# Tuning a nanobody against a Paraburkholderia ferredoxin

The starting design was a nanobody (VHH) that lay against a ferredoxin from Paraburkholderia, using both its binding loops and its framework.

Target sequence: MNDIAITPVSYVILTSKPGQYRTEAAGKLTPAEAWDYVYCGRHLATFVIATLYGEARIRVVDESGDAAVNDMPVRFLEKFPDRDAAFKALQILVGTRNSDAQLLQRVGARAA

Starting nanobody: EVQLVESGGGVVQPGGSLRLSCAASGFTFDEHSMSWVRQAPGKGPEWVSAISSDSSYTYYADSVKGRFTISRDNSKNTLYLQMNSLRPEDTALYYCAKDFSLWSIYNRGISSQGTLVTVSS

Predicted structure:
Amino acid sequence: MNDIAITPVSYVILTSKPGQYRTEAAGKLTPAEAWDYVYCGRHLATFVIATLYGEARIRVVDESGDAAVNDMPVRFLEKFPDRDAAFKALQILVGTRNSDAQLLQRVGARAA
Amino acid sequence: EVQLVESGGGVVQPGGSLRLSCAASGFTFDEHSMSWVRQAPGKGPEWVSAISSDSSYTYYADSVKGRFTISRDNSKNTLYLQMNSLRPEDTALYYCAKDFSLWSIYNRGISSQGTLVTVSS
Repeated sequence: MNDIAITPVSYVILTSKPGQYRTEAAGKLTPAEAWDYVYCGRHLATFVIATLYGEARIRVVDESGDAAVNDMPVRFLEKFPDRDAAFKALQILVGTRNSDAQLLQRVGARAA
Repeated sequence: EVQLVESGGGVVQPGGSLRLSCAASGFTFDEHSMSWVRQAPGKGPEWVSAISSDSSYTYYADSVKGRFTISRDNSKNTLYLQMNSLRPEDTALYYCAKDFSLWSIYNRGISSQGTLVTVSS
């Protein structure tokens, strides 16, 4: 019997938007890539593609006022089967066919 | 393209109840978690509740536990939030999101209305 099911590292996308909120990973999430979304020269968001290999939580920290925190299990995050699926979803989201929109990879994978 | 349309908001006295609805289209609704997010004036977003694709798991923020109930009807592609024992601090613009992912909220610009809940005497 061949066991061809390779499980279960999933990929997720964590989002931070400067001046509005940042997302912090905890537990079994390992940031792999960070991408700045720049539109017409303005940095609008940072997306972190992270591997998920177990139970984890994310913390969304408000940066616009009261520093409120949402703490949520990763069960509810959209999951991607591999890195390329996650990146493709990100490209579709930001519409990189528009010449004014850029995804710029951060050197050194400095995740938020 | 994902489209989400919220309804059911209004003005209510403290202690009252409201039921919010979110009509969804443009994706396979029964394969995704759904969430409710609120944003009060002058504050950042707060994720108040989430529900798994088959309703087997739910999440509630501590601020709403015991008062709010999330549900979904996959045959109608509709998400609900039953809000009981409403308080003035529940006053906010409420909107739904596909999954609990902030990049999904970022993509929300095509369904930007939300539904306003005002709790005041």

All structures and binding effects here are model predictions, not experimental findings. Numbering is sequential along each chain and follows no antibody scheme.

Binder Ser33, Ala50, Tyr57, Tyr59 and Phe100 gathered around target Phe76, while binder Trp103 rested on target Phe47 and Leu93. Binder Lys98 formed a salt bridge with target Glu78. Every mutation below was made in the binder, on the best design so far, called the parent sequence.

## Variant 1

Tyr59 to Phe removed a hydroxyl from a ring touching target Met72 and Phe76, and Asp99 to Leu removed a negative charge beside target Glu78. The predicted effect was negative. The variant could not be placed reliably on the target, so no contacts explained the result.

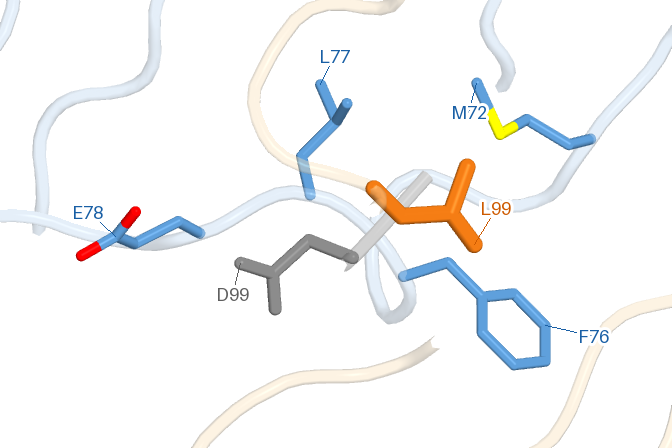
Asp99 to Leu near target Phe76 and Glu78, with the old side chain gray, the new one orange and target residues blue. Throughout, dashed lines are the polar contacts of just the one model drawn; some don't hold up in repeat predictions, and the text doesn't count them.

## Variant 2

Ser33 to Arg enlarged a residue against target Phe76, while Tyr106 to Leu replaced a ring resting on target Lys17. The pair was predicted to diminish binding. No dependable pose emerged, leaving crowding by arginine as only a possibility.

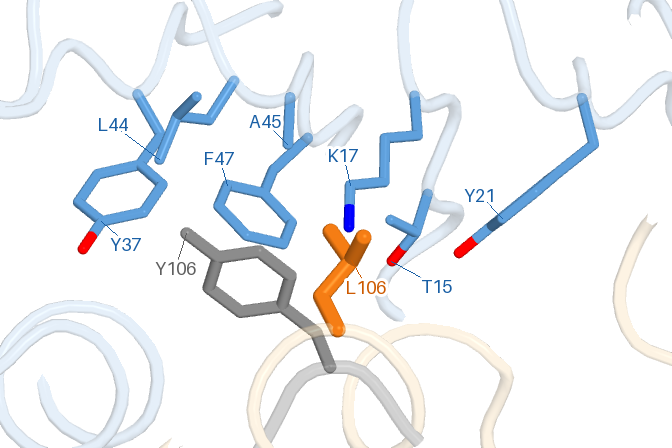
Tyr106 to Leu near target Lys17, Tyr21 and Tyr37.

## Variant 3

Tyr57 to Asp changed a residue lying on target Arg75 and Phe76, and Tyr106 to Phe altered the contact with target Lys17. This was predicted to boost binding and became the parent sequence.

Binder Asp57 formed a salt bridge with target Arg75, while binder Phe106 settled against target Tyr37, Ala45, Phe47 and Leu93. Either charge pairing or hydrophobic burial may have outweighed the losses elsewhere, which included the salt bridge to target Glu78.

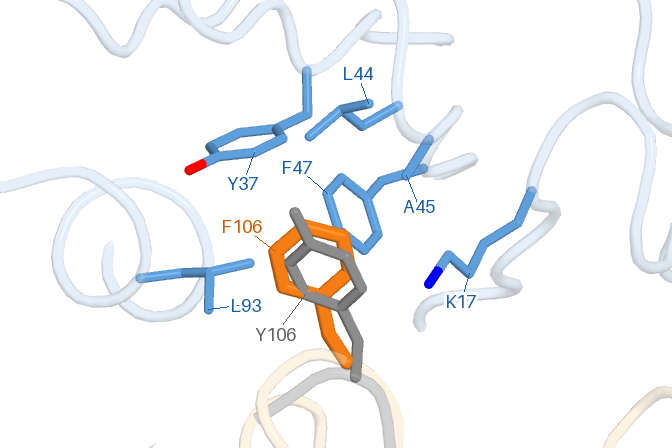
Tyr106 to Phe near target Lys17, Tyr37, Phe47 and Leu93.

## Variant 4

Asp57 to Val removed the charge paired with target Arg75, and Trp103 to Gln replaced a ring that now only grazed target Leu93. Predicted binding was essentially unchanged, and the parent sequence stayed. Binder Val57 touched target Arg75 and Phe76, and binder Gln103 met target Leu93. Packing may have offset the lost salt bridge, and the tryptophan had little to lose in this pose.

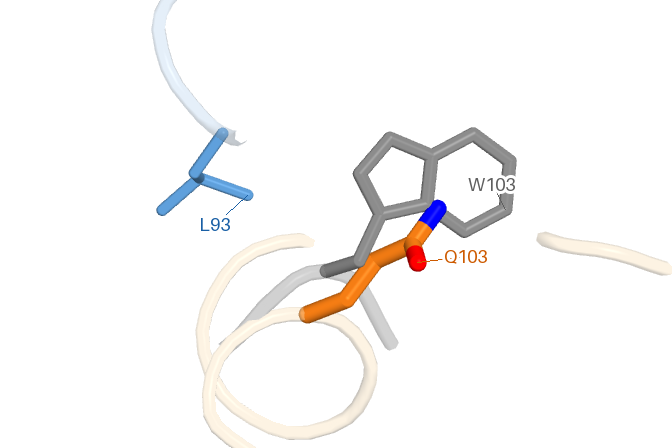
Trp103 to Gln beside target Leu93.

## Variant 5

Ser33 to Leu added bulk against target Phe76, and Leu102 to Trp enlarged a residue skimming target Ile13 and Thr15. Together they were predicted to destabilize the complex severely. Either side chain may have been too large, but there was no trustworthy pose to confirm this.

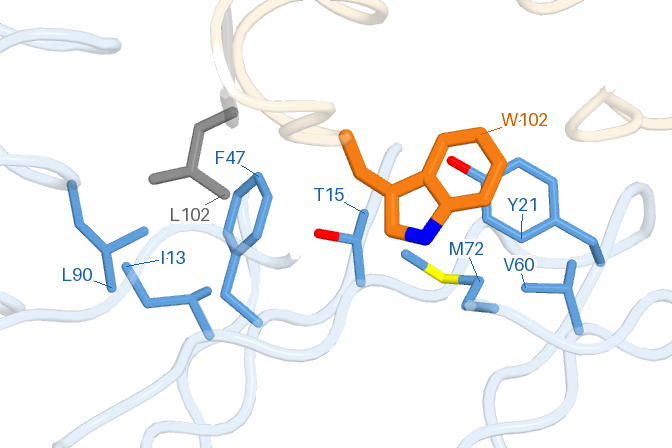
Leu102 to Trp, laid onto the parent's pose, near target Ile13, Thr15 and Tyr21.

## Variant 6

Tyr59 to Phe altered the ring on target Pro73 and Phe76, while Phe106 to Trp enlarged the one on target Tyr37, Ala45, Phe47 and Leu93. The pair was predicted to be tolerated, without clear gain, and was not kept. Both new rings retained the same partners, suggesting that these aromatics were roughly interchangeable here.

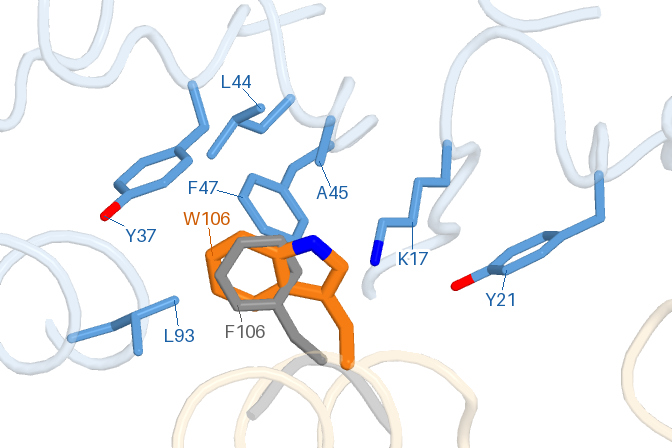
Phe106 to Trp near target Tyr37, Ala45, Phe47 and Leu93.

## Variant 7

Phe100 to Ala removed a ring contacting target Met72, Pro73, Phe76 and Leu77, and Ser104 to Tyr enlarged a residue with no lasting contact. The combination was predicted to be advantageous and was carried forward.

Binder Ala100 still touched target Met72 and Phe76, binder Tyr104 reached target Leu93, and binder Ser33 gained a hydrogen bond to the backbone of target Phe76. Alanine may have let the nanobody settle better, although the new tyrosine could equally account for the gain.

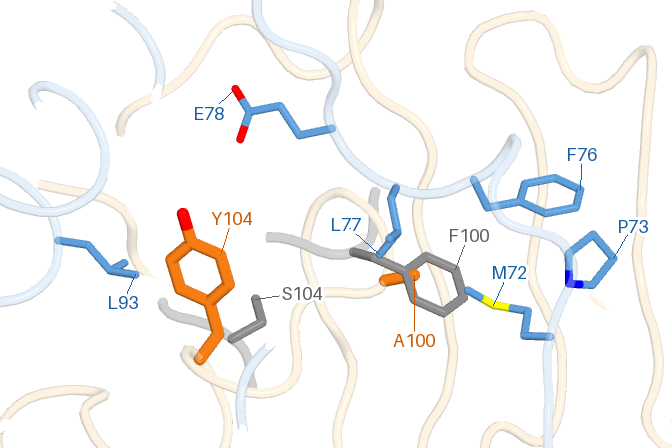
Phe100 to Ala and Ser104 to Tyr near target Met72, Phe76 and Leu93.

## Variant 8

Ser101 to Asn lengthened a residue lacking a consistent partner. Phe106 to Asp replaced a ring that had by now moved onto target Lys17 and Tyr21. The predicted effect was positive, and both mutations entered the parent sequence.

Binder Asn101 hydrogen-bonded to target Thr15, binder Asp106 formed a salt bridge with target Lys17, and binder Trp103 gained contact with target Ala45. Matching polar groups probably suited this part of the target's strand.

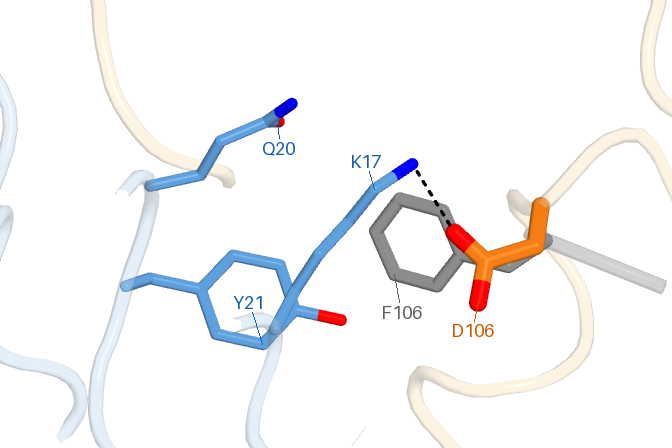
Phe106 to Asp near target Lys17, Gln20 and Tyr21.

## Variant 9

Asp57 to Trp replaced the salt-bridge partner of target Arg75. Trp103 to Gln removed a ring now seated in a hydrophobic patch of target Tyr37, Ala45, Phe47, Leu93 and Val94. These mutations were predicted to diminish binding.

Binder Trp57 lay on target Arg75 and Phe76 without charge pairing, and binder Gln103 touched target Ile13, Phe47 and Leu93. Glutamine plausibly cost more than in variant 4 because the ring it replaced had since become well packed.

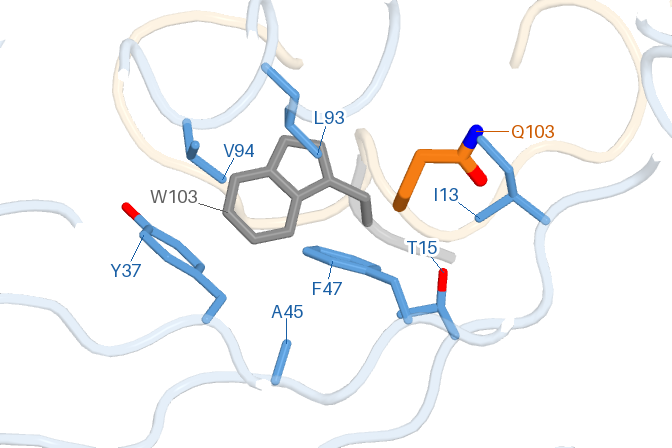
Trp103 to Gln near target Tyr37, Phe47, Leu93 and Val94.

## Variant 10

Lys98 to Arg changed the cation paired with target Glu78, and Ala100 to Leu added bulk against target Met72 and Phe76. The predicted effect was strongly negative.

Binder Arg98 kept the salt bridge and binder Leu100 also reached target Leu77, but hydrogen bonds to target Phe76 and Asn70 disappeared. The larger side chains may have pushed neighboring contacts apart.

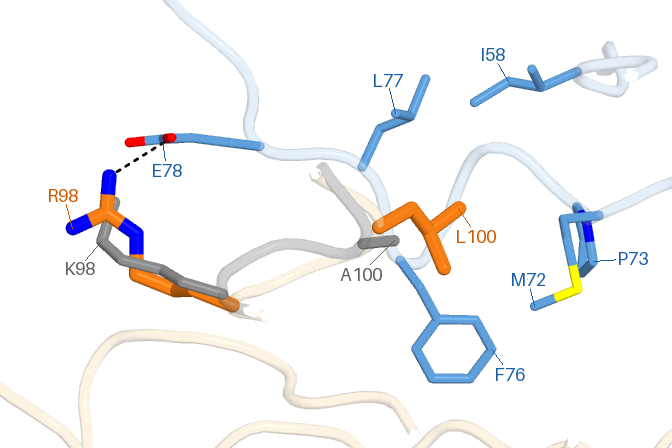
Ala100 to Leu and Lys98 to Arg near target Met72, Phe76, Leu77 and Glu78.

## Variant 11

Lys98 to Ser removed the charge facing target Glu78, while Trp103 to Phe shrank the ring in the hydrophobic patch. This was predicted to be highly damaging.

Binder Ser98 found no stable partner, binder Phe103 kept only target Leu93, and the hydrogen bond to target Thr15 vanished. Lost charge pairing and thinner packing could both have contributed.

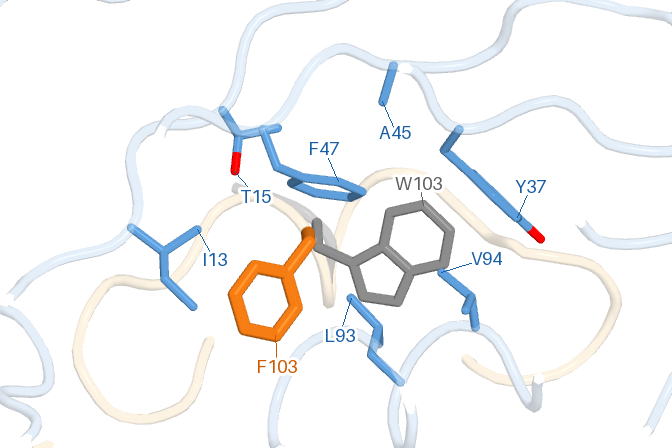
Trp103 to Phe near target Tyr37, Phe47 and Leu93.

## Variant 12

Asp99 to Met removed the like charge beside target Glu78, and Trp103 to Val shortened the side chain in the hydrophobic patch. The pair was predicted to diminish binding sharply.

Binder Met99 met target Phe76, but binder Val103 merely brushed target Thr15 and Leu93. Vacating the patch probably outweighed any relief from repulsion, though methionine may have carried its own cost.

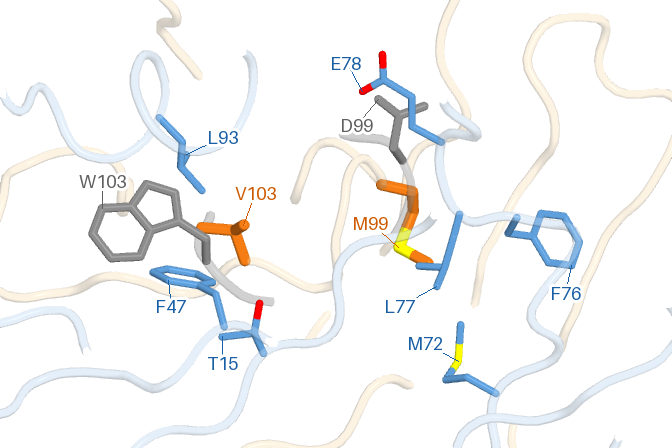
Trp103 to Val and Asp99 to Met near target Thr15, Phe76, Glu78 and Leu93.

## Variant 13

Tyr59 to Thr replaced a side chain that hydrogen-bonded to the backbone of target Asp71 and covered target Met72, Pro73 and Phe76. Leu102 to Tyr enlarged a residue on target Thr15 and Tyr21. The changes were predicted to destabilize the complex greatly.

The nanobody shifted, with binder Thr59 retaining only target Phe76 and binder Tyr102 lying on target Tyr21, Val60 and Met72. Threonine likely lacked reach, and the new ring may have forced the movement.

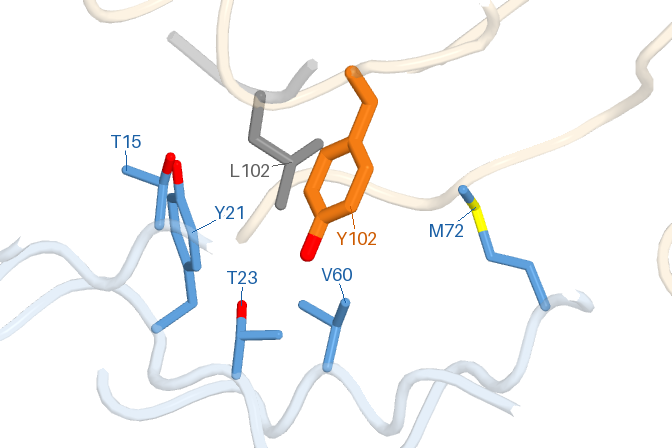
Leu102 to Tyr near target Thr15, Tyr21, Val60 and Met72.

## Variant 14

Ser33 to Gly and Tyr59 to Met replaced residues hydrogen-bonded to the target backbone at Phe76 and Asp71, respectively. Their predicted effect was markedly negative.

Binder Gly33 held no contact, while binder Met59 touched target Pro73, Arg75 and Phe76 without a hydrogen bond. Binder Trp47 also lost much of its packing, suggesting that the replaced residues had helped align the framework.

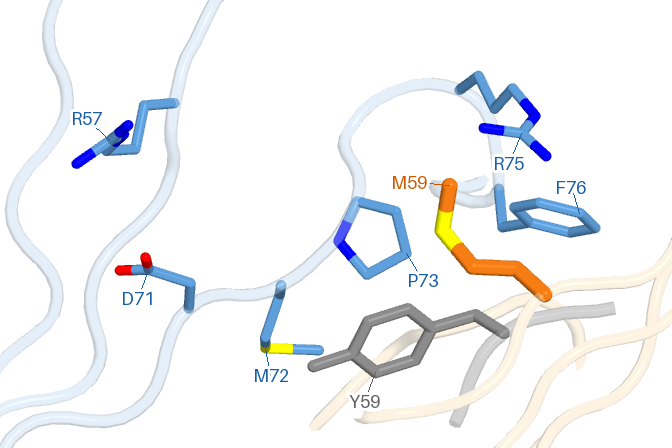
Tyr59 to Met near target Asp71, Pro73, Arg75 and Phe76.

## Variant 15

Asp99 to Val removed the acid beside target Glu78, and Arg108 to Leu changed a residue that scarcely reached target Tyr37. This combination was predicted to be severely damaging.

Binder Val99 contacted target Phe76 and Leu77, and binder Leu108 found target Phe47 and Leu93. However, the pose moved and binder Ser33 left target Phe76. The new hydrophobic contacts may have drawn the nanobody into a poorer fit.

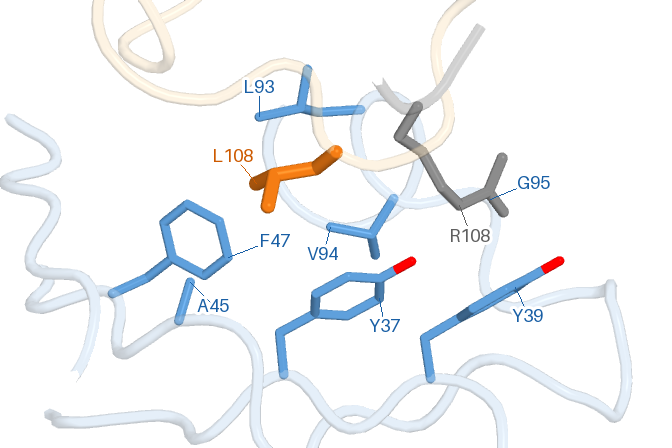
Arg108 to Leu near target Tyr37, Phe47 and Leu93.

## Variant 16

Ser33 to Met replaced the hydrogen-bond partner of target Phe76, while Asp99 to Lys reversed the charge beside target Glu78. Together they were predicted to diminish binding substantially.

Binder Lys99 formed a salt bridge with target Glu78, and binder Met33 still touched target Phe76, but hydrogen bonds to target Phe76 and Asn70 were lost. The new charge pair apparently could not compensate for the disturbed fit.

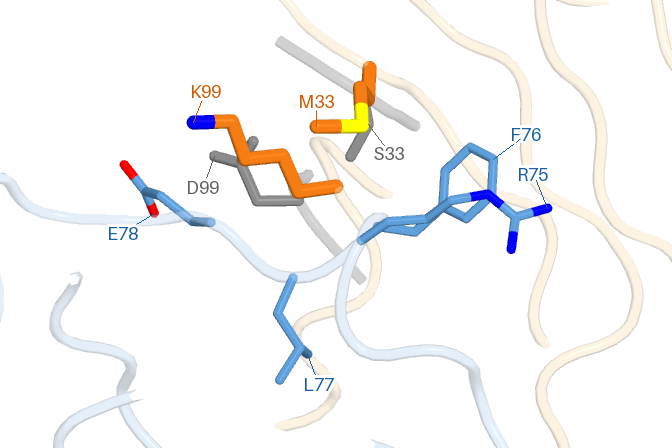
Asp99 to Lys and Ser33 to Met near target Phe76 and Glu78.

## Variant 17

Asp57 to Gln neutralized the partner of target Arg75, and Trp103 to Ile removed the ring from the hydrophobic patch. The mutations were predicted to destabilize the complex.

Binder Gln57 hydrogen-bonded to target Arg75. Binder Ile103 gained a backbone hydrogen bond to target Thr15 but kept only Phe47 and Leu93 of the target patch. Reduced coverage, the missing salt bridge and hydrogen bonds lost elsewhere were all plausible causes.

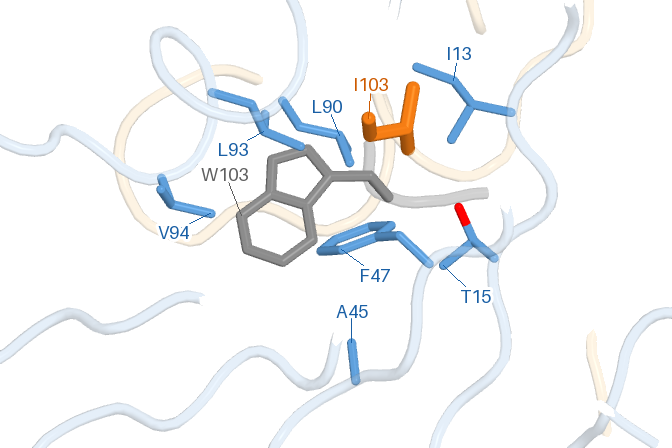
Trp103 to Ile near target Thr15, Phe47 and Leu93.

## The best design and what the target favors

Variant 8 was the best overall: EVQLVESGGGVVQPGGSLRLSCAASGFTFDEHSMSWVRQAPGKGPEWVSAISSDSSDTYYADSVKGRFTISRDNSKNTLYLQMNSLRPEDTALYYCAKDANLWYIDNRGISSQGTLVTVSS

It carried Tyr57 to Asp, Phe100 to Ala, Ser101 to Asn, Ser104 to Tyr and Tyr106 to Asp. It was predicted to bind far better than the start, with a confidently modelled interface.

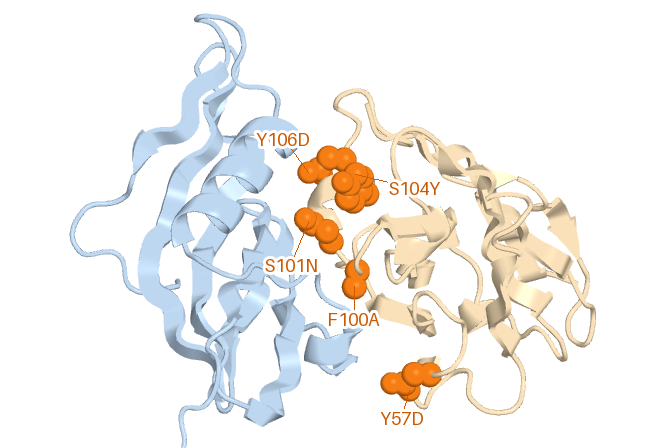
The final complex, with the target pale blue, the binder pale orange and side chains that differ from the start as orange spheres.

Because mutations came in pairs, preferences at single positions remain inferences. Around target Phe76, the predictions favored a small hydrogen-bonding serine at binder position 33, an aromatic at 59 and a compact alanine at 100. Framework residues 44 to 47 of the binder extended this surface across target Val60, Asp62 and Asn70. Once binder Trp103 had filled the patch around target Phe47 and Leu93, with binder Tyr104 alongside, every variant with a smaller residue at 103 fared worse.

Around these hydrophobic contacts, the predictions favored complementary polar groups: binder Asp57, Lys98, Asn101 and Asp106 facing target Arg75, Glu78, Thr15 and Lys17, respectively. They disfavored variants that replaced binder Ser33, put aromatics at binder position 102, or changed binder Asp99, despite its apparent charge conflict. Above all, they argued against adding a local contact at the expense of the hydrogen bonds to target Phe76 and Asn70.